A phenylalanine in a loop of the target, a YqcC-like domain-containing protein from Gammaproteobacteria, marks a site where hydrophobic patches lie among charged helical residues. The binder is an antibody Fv. All structures and binding outcomes described here come from computation, not measurement.

Target sequence: MMHQQVAVLLSQIEIELKNLQLWSVVPPSAEALASQAPFCCDTMPLEHWLQFIFIPRMGALVEGRLPLPVSIAVCPIAEEAFAPVTEEKLKLINRIADLDQLLSGKRIQQSARC

Starting Fv: VH: QVQLVQSGAEVKKPGSSVKVSCKASGGSISDYAISWVRQAPGQGLEWMGWIIPSRGRTNYAQKFQGRVIITADESSNTAYMELNSLKSEDTAVYYCAKDLNLKLYGGYFYKDDDSDIWGQGTMVTVSS VL: DIVLTQTPLSLPVSLGDQASISCRSSQSLDPQLNLSILHWYLQKPGQSPKLLIYKASDRESGVPDRFSGSGSGTDFTLKISRVEAEDLGVYFCSQERPYVSFTFGAGTKLELK

This is the structural model for those sequences.
């Protein structure tokens, strides 16, 4: 059940990234993808980390019915990376916060929910 | 160079409150996240909470939620930690620290390259 | 919450010895999946803690290269290749979730035999 809910949220995050024109057709270099920094913060913007690392790795866990992470808080990072959080960005932020809530049971969100 | 100077030692009775100050010099507290960490005598370190003054964002450790209030006054360049309903178990040295922080630059996060900086500590003794 | 368990709690050494300190996490620390980062601090007697290693293996500026950090997942290690007198004190591992929280291990006291 949780894996299916995660799959829906991952799809919704992809849709919102595309709506904001943040979905890239050019992948980061292999060197950038190999970063050991959190969110690959030294080699790519957060939207690329979401698209090329987080969504695919979460998707693989969903497809394989493998254990999902239970200690996650992407929303605070997203609020910083996409600041200022304008009305158009709220849908993306809300879907990320929904995923945090689903996986960790906590929602740390400063921006307004809509 | 940024320095954090904390208020002096305090002796408090159970049930009262304490408010420890942490004044920054050589830089603005608005450029950083400020954490509060305590250490009971002979014990390890315990994170209490975090403030990002420029954003007004705070997070508290669950153990202290409801008892701790962390604030900042940008005009005096000072962060504060208030702990309410004191018990003898709250006897500790309380530190403020500029946390390791990922700064946003050009759409990228990166480690704040400023030095790891801690205040000198404030001893709070809670006794009847 | 993530719990960090350090071993040993006390590590007696002679100067010049190699020292090794372990930190085990109750949950896997993966900077890309659960967004958790491991750090190492040293606290000398009467002083505030000081950062030594961030992101498991990166030495903070001014930290001698005899200090090295390694590990991933649940198991992390701090090594000192040749202990010097200035290295004595209590070592803490810590876990950060950026913009969320910190936790600390109980500490390992590095002391002379």
């Amino acid at each position: 059940m949780m894996h299916q809910q995660v799959a829906v949220l991952l799809s919704q995050i992809e849709i919102e990234l595309k709506n904001l024109q943040l979905w890239s057709v050019v992948p980061p270099s292999a060197e950038a993808l190999a970063s050991q920094a959190p969110f690959c913060c030294d080699t790519m913007p957060l939207e690329h980390w979401l698209q090329f690392i987080f969504i695919p790795r979460m998707g693989a866990l969903v497809e394989g019915r493998l254990p999902l992470p239970v200690s996650i808080a992407v929303c605070p990072i997203a609020e910083e990376a996409f600041a200022p959080v304008t009305e158009e960005k709220l849908k993306l932020i809300n879907r990320i916060a929904d995923l945090d809530q689903l996986l960790s049971g906590k929602r740390i969100q400063q921006s307004a929910r809509c | 160079q940024v320095q954090l100077v904390q208020s002096g030692a305090e002796v408090k009775k159970p049930g009262s409150s304490v408010k420890v100050s942490c004044k920054a010099s050589g830089g603005s507290i608005s450029d950083y996240a400020i954490s509060w960490v305590r250490q009971a005598p002979g014990q390890g370190l315990e994170w209490m909470g975090w403030i990002i003054p420029s954003r007004g964002r705070t997070n508290y450790a669950q153990k202290f939620q409801g008892r701790v209030i962390i604030t900042a006054d940008e005009s005096s360049n000072t962060a504060y930690m208030e702990l309410n309903s004191l018990k003898s178990e709250d006897t500790a040295v309380y530190y403020c620290a500029k946390d390791l922080n990922l700064k946003l630059y050009g759409g990228y996060f990166y480690k704040d390259d400023d030095s790891d900086i801690w205040g000198q500590g404030t001893m709070v003794t809670v006794s009847s | 919450d993530i719990v960090l368990t350090q071993t040993p709690l006390s590590l007696p050494v002679s100067l010049g010895d190699q020292a090794s300190i372990s930190c085990r996490s109750s949950q896997s620390l993966d900077p890309q999946l659960n967004l958790s980062i491991l750090h190492w601090y040293l606290q000398k007697p009467g002083q505030s803690p000081k950062l030594l290693i961030y992101k498991a293996s990166d030495r903070e500026s001014g930290v001698p290269d005899r200090f090295s950090g390694s590990g991933s997942g649940t198991d992390f290690t701090l090594k000192i290749s040749r202990v010097e007198a200035e290295d004595l004190g209590v070592y803490f591992c810590s876990q950060e979730r950026p913009y969320v929280s910190f936790t600390f291990g109980a500490g390992t006291k590095l002391e002379l035999k």

Binder residues carry the prefix HC (heavy chain) or LC (light chain), and all others belong to the target. Numbering is sequential along each chain.

At the start, HC Arg55 and HC Arg57 in CDR-H2 form salt bridges with target Glu80 and Glu79, respectively, while CDR-H3 lies over Cys41. In CDR-L1, LC Asp30 pairs with target Arg57, LC Leu33 rests against that arginine and Met58, and LC Leu35 meets Phe39, Trp49, Ile72 and Val74.

The first mutant combines HC Tyr110 to Trp with LC Tyr99 to Phe, and its predicted affinity is higher than that of the starting Fv. In CDR-L3, LC Phe99 keeps the tyrosine's packing against Ile77 and Glu80, so the hydroxyl appears dispensable. In CDR-H3, HC Tyr110 only grazes Cys41, and the tryptophan makes no lasting contact. The contacts do not explain the gain, and neither mutation can take sole credit. This mutant becomes the current lead.

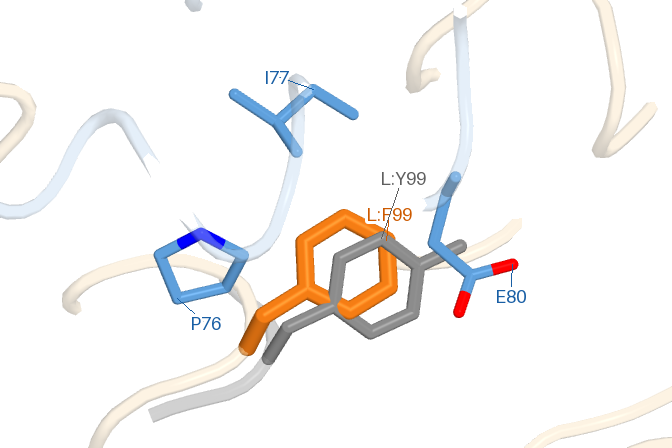
LC Tyr99 to Phe beside target Pro76, Ile77 and Glu80, with the old side chain gray, the new one orange and target residues blue. Each close-up shows one of several predicted models, with close polar atoms joined by dashes; the text goes by what most predictions agree on, which may be fewer bonds.

Relative to the current lead, HC Tyr105 to Arg with HC Trp110 to Tyr seems to leave predicted complex formation unaffected. Neither side chain at HC position 105 engages the target, and the restored HC Tyr110 again brushes Cys41. LC Gln32 loses hydrogen bonds to Trp49 and the Phe39 loop at no apparent net cost. The lead is unchanged.

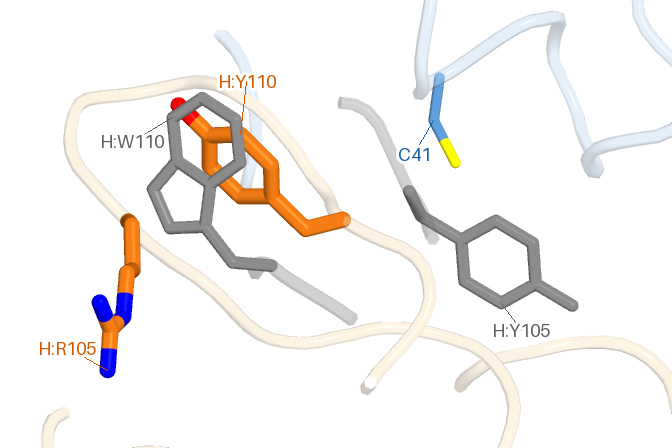
HC Trp110 to Tyr and HC Tyr105 to Arg with target Cys41, the old binder overlaid on the new pose.

If HC Arg57 to Tyr is tested, it is expected to come out far behind the current lead. The arginine pairs with Glu79, hydrogen-bonds to Gln110 and lies against Pro76, whereas the mutant cannot be placed reliably on the target. A broad, rigid ring may fit poorly where a flexible chain is accommodated. The mutation is dropped.

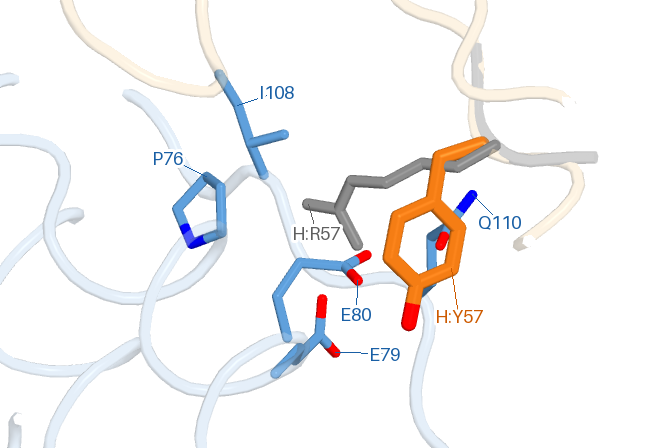
HC Arg57 to Tyr, superimposed on the earlier pose near target Pro76, Glu79 and Gln110.

Versus the current lead, HC Leu104 to Phe with LC Gln27 to Phe is predicted to bind about equally well. HC position 104 has no stable contact before or after. In CDR-L1, the new ring leans on Ser71, which the glutamine only skims. The pose shifts and LC Gln32 again loses hydrogen bonds, so the added bulk seems to rearrange contacts without benefit. Neither mutation is kept.

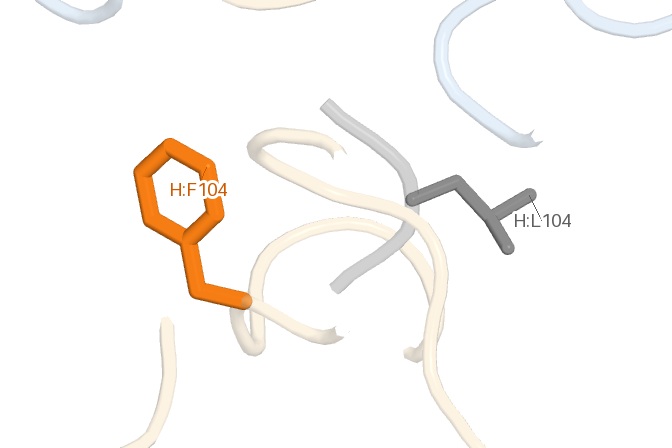
HC Leu104 to Phe, the old binder overlaid on the new pose, with no target residue near enough to draw.

The mutant HC Arg55 to His has far lower predicted affinity than the current lead. The arginine forms a salt bridge with helical Glu80, and no dependable complex emerges with histidine. Being shorter and mostly uncharged at neutral pH, histidine probably cannot sustain that pairing. The arginine stays.

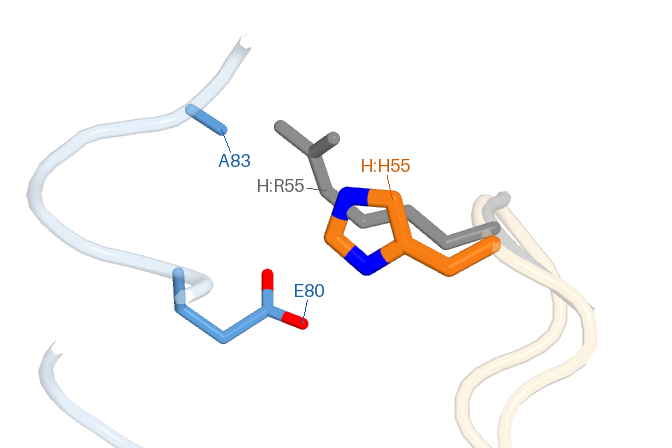
HC Arg55 to His, superimposed on the earlier pose near target Glu80 and Ala83.

HC Gly106 to Ser with LC Pro31 to Glu is predicted to disfavor complex formation relative to the current lead. The glycine has no regular target partner, the proline lightly touches Gln36, Pro38 and Phe39, and the mutant's placement is uncertain. Glycine and proline both shape loops, so either replacement might disturb its CDR. Both are discarded.

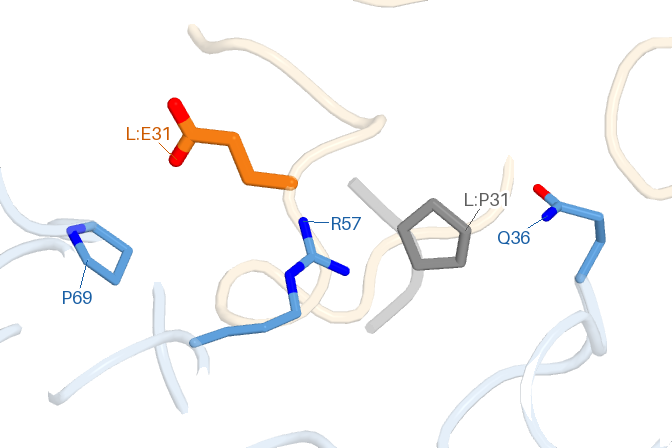
LC Pro31 to Glu, superimposed on the earlier pose near target Gln36, Arg57 and Pro69.

HC Asp116 to Glu with LC Arg97 to Ser is expected to come out ahead of the current lead. Neither acid at HC position 116 in CDR-H3 holds a target contact. In CDR-L3, the serine gives up the arginine's hydrogen bond to the Ser71 backbone. The pose shifts, and new hydrogen bonds join the HC Gly56 backbone to Gln110 and HC Asn59 to Lys106, although LC Asp1 loses its salt bridge to that lysine. Closer engagement of CDR-H2 may explain the gain, which belongs to the pair. Both mutations enter the lead.

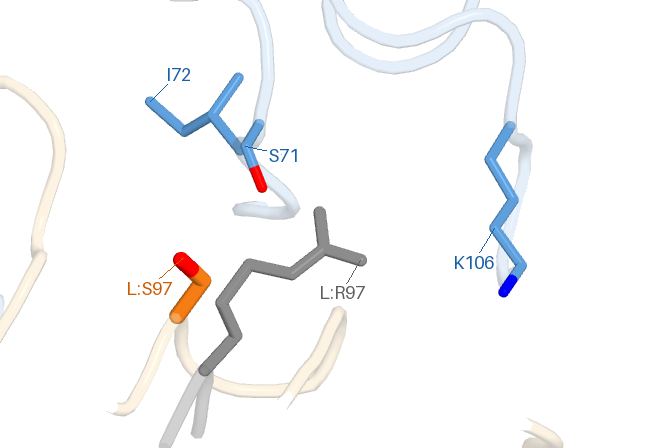
LC Arg97 to Ser beside target Ser71, Ile72 and Lys106.

Versus this new lead, LC Asn34 to Lys is predicted to bind worse. The CDR-L1 asparagine sits against Pro69. The lysine instead hydrogen-bonds to the backbones of Ser35 and Phe39 and meets Cys40 and Ile53, but it brings a positive charge close to target Arg57, whose salt bridge with LC Asp30 disappears. The electrostatic cost plausibly outweighs the new contacts, and the lead stands.

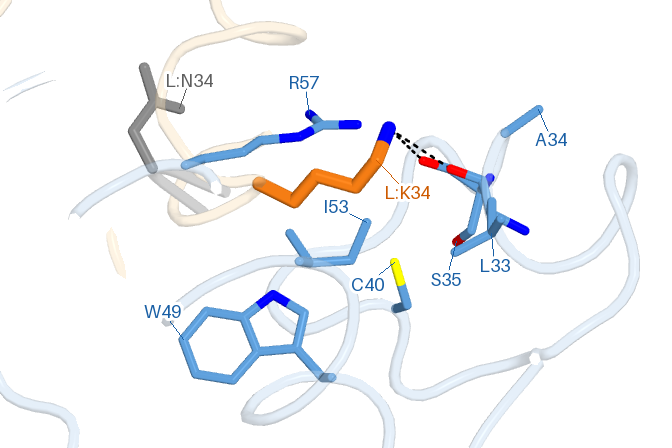
LC Asn34 to Lys among target Ser35, Cys40, Ile53 and Arg57, the old binder overlaid on the new pose.

For HC Arg55 to Thr with LC Asn34 to Leu, computed affinity is far lower than for the current lead. In the lead, the arginine engages Glu80 and Gln110 and the asparagine touches Pro69, while the mutant finds no trustworthy binding arrangement. Loss of the Glu80 salt bridge would fit the histidine result too, though the leucine may contribute. Neither is retained.

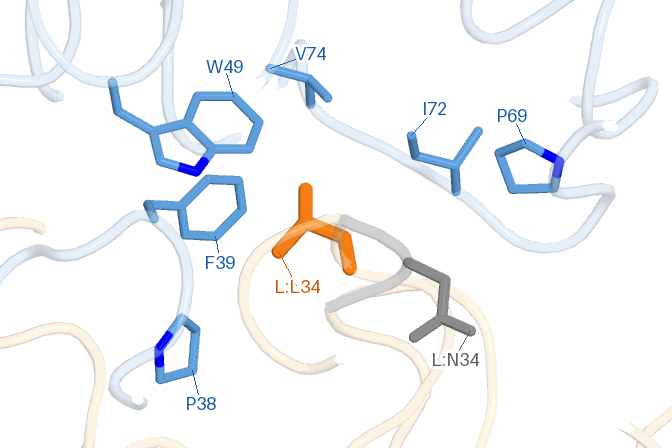
LC Asn34 to Leu near target Phe39, Trp49, Pro69 and Ile72.

Relative to the current lead, LC Leu33 to Asp is predicted to strongly disfavor complex formation. The leucine lies against target Phe54, Arg57 and Met58, whereas the aspartate leaves this patch and merely skirts Pro69, Val70 and Ser71. The LC Asp30 salt bridge and the recently gained CDR-H2 hydrogen bonds also go. Despite its arginine, the patch appears to call for a nonpolar partner, so the leucine remains.

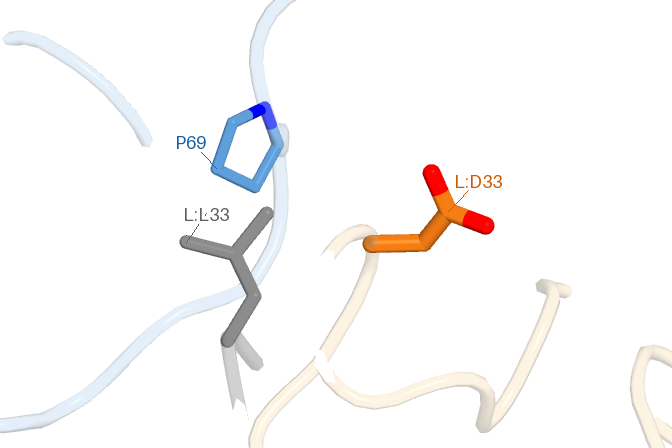
LC Leu33 to Asp near target Pro69, the old binder overlaid on the new pose.

If LC Leu33 to Met is tested with LC Leu35 to Arg, the mutant is expected to fall far behind the current lead. The leucines cover the Phe54 patch and the cluster of Phe39, Trp49 and Ile72, respectively, and their replacements yield no reliable structure of the complex. Burying a charge in that cluster is the likelier problem, but the methionine's effect is not isolated. The pair is rejected.

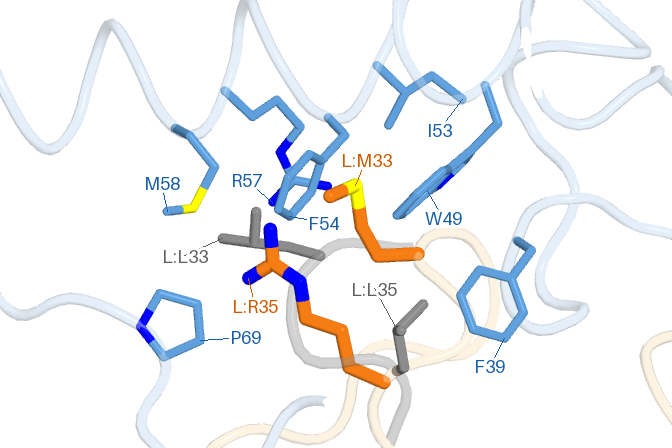
LC Leu33 to Met and LC Leu35 to Arg, superimposed on the earlier pose near target Phe39, Trp49, Phe54 and Met58.

HC Tyr105 to Glu is predicted to bind far worse than the current lead. In this lead, the CDR-H3 tyrosine has come to rest on Pro38. The glutamate makes no lasting contact, the pose shifts, and HC Gly56 loses its hydrogen bond to Gln110. Aromatic rings pack well against proline, and a strongly hydrated carboxylate is probably a poor substitute in this pose. The tyrosine is kept.

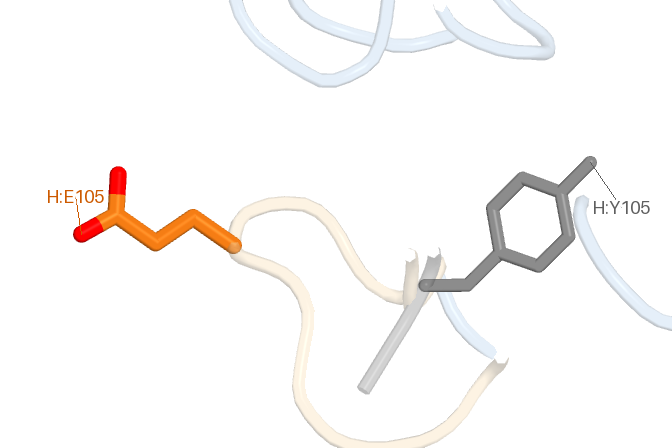
HC Tyr105 to Glu, the old binder overlaid on the new pose, with no target residue within drawing range.

The mutant carrying LC Asp30 to Pro and LC Ser101 to Asn has much lower predicted affinity than the current lead. The aspartate pairs with target Arg57, the CDR-L3 serine hardly reaches Ser71, and the mutant's contacts cannot be assigned with confidence. Proline removes the charge and restricts the backbone, making it the stronger suspect, though an unproven one. Neither mutation goes forward.

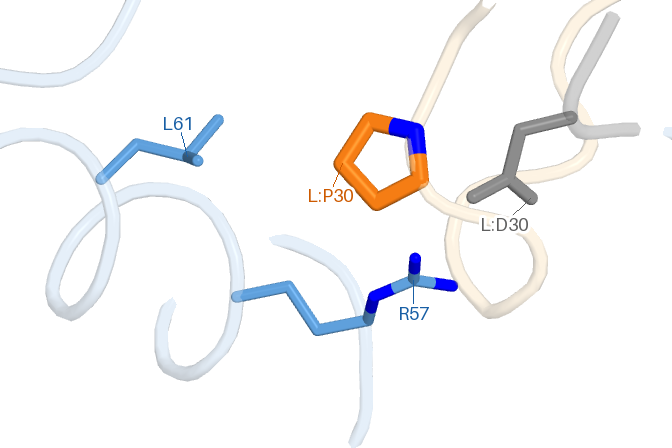
LC Asp30 to Pro, superimposed on the earlier pose near target Arg57 and Leu61.

Relative to the current lead, HC Arg57 to Leu is predicted to favor complex formation. The salt bridge to Glu79 and hydrogen bond to Gln110 give way to packing along Ile108, Gln109 and Gln110. HC Trp50 also gains contact with Ile108, and HC Arg55 settles against Gln110. A compact aliphatic side chain apparently suits this loop, so the tyrosine result in an earlier lead may reflect shape more than lost charge. This mutant becomes the lead.

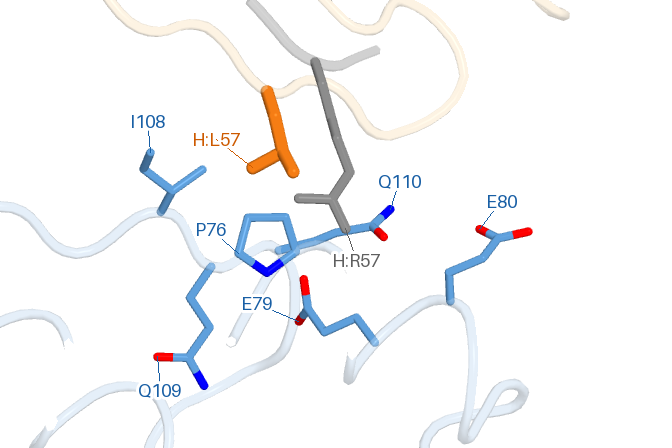
HC Arg57 to Leu beside target Glu79, Ile108, Gln109 and Gln110.

HC Leu57 to Arg with LC Leu35 to Phe is expected to come out far behind the current lead. The arginine forms salt bridges with Glu79 and Glu80, but the packing of HC Leu57 and HC Trp50 on Ile108 is lost. The phenylalanine keeps Phe39 and Ile72 while exchanging Trp49 for Val74. Undoing the previous gain probably accounts for part of the decline, and the ring may add to it. The lead stays as it is.

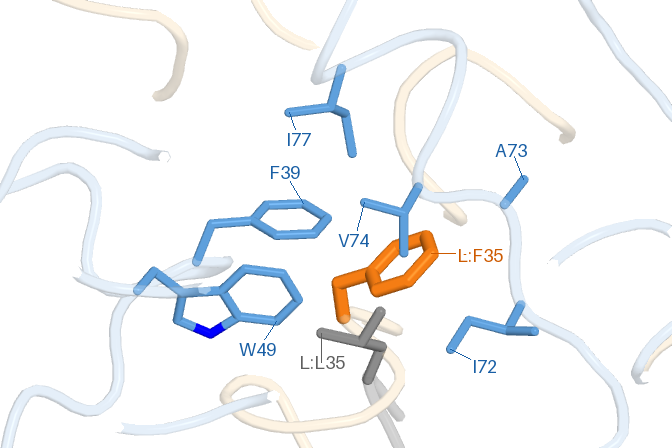
LC Leu35 to Phe among target Phe39, Trp49, Ile72 and Val74.

Versus the current lead, HC Asp113 to Thr with LC Leu35 to Phe is predicted to bind worse. HC position 113 in CDR-H3 has no stable contact either way. The phenylalanine keeps the leucine's partners and adds Phe54 and Pro69, yet LC Gln32 parts from Ile53 and LC Leu33 from Leu61. The larger ring may displace its neighbors in CDR-L1, although it is never tested alone. Both mutations are set aside.

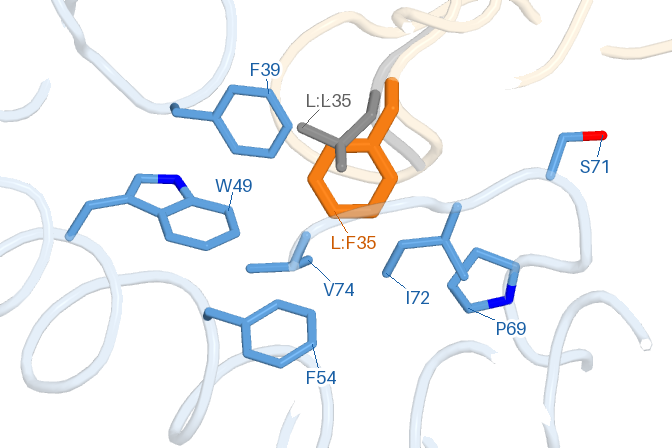
LC Leu35 to Phe among target Phe39, Trp49, Phe54, Pro69 and Ile72.

The best design overall carries HC Arg57 to Leu, HC Tyr110 to Trp, HC Asp116 to Glu, LC Arg97 to Ser and LC Tyr99 to Phe. It is predicted to bind far better than the starting Fv, and its interface is modelled with confidence.

Final Fv: VH: QVQLVQSGAEVKKPGSSVKVSCKASGGSISDYAISWVRQAPGQGLEWMGWIIPSRGLTNYAQKFQGRVIITADESSNTAYMELNSLKSEDTAVYYCAKDLNLKLYGGYFWKDDDSEIWGQGTMVTVSS VL: DIVLTQTPLSLPVSLGDQASISCRSSQSLDPQLNLSILHWYLQKPGQSPKLLIYKASDRESGVPDRFSGSGSGTDFTLKISRVEAEDLGVYFCSQESPFVSFTFGAGTKLELK

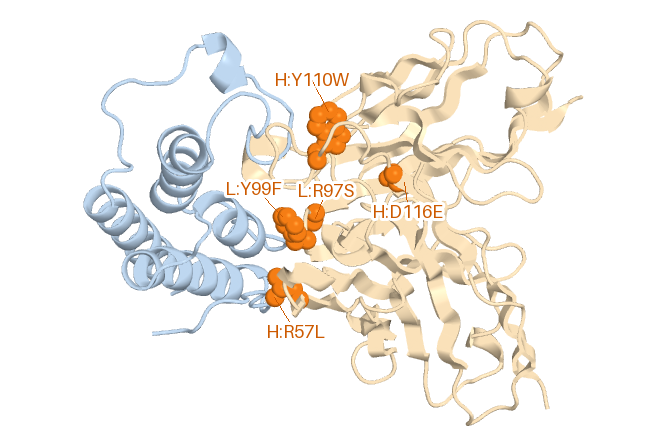
The final complex, with the target pale blue, the binder pale orange and side chains that differ from the start as orange spheres.

Against this target, the predictions favor moderately sized hydrophobic side chains flanked by selected charge pairs. Leucine suits LC position 35 against Phe39, Trp49 and Ile72, LC position 33 against target Arg57 and Leu61, and HC position 57 along the Ile108 loop, beside HC Trp50. Aromatic rings extend the final interface, with LC Phe99 on Phe39, Pro76 and Ile77, and HC Tyr108 on Cys41, Ile77, Glu80 and Ala81. Among the charges, the predictions favor keeping HC Arg55 opposite Glu80 and, less certainly, LC Asp30, which pairs with target Arg57 in earlier leads.

They disfavor charged replacements for the CDR-L1 leucines, an acid at HC position 105, a positive charge near target Arg57, and bulky rings at HC position 57 and probably LC position 35. Added contacts alone do not ensure higher predicted affinity, and at HC position 57 close-fitting nonpolar packing is favored over a salt bridge.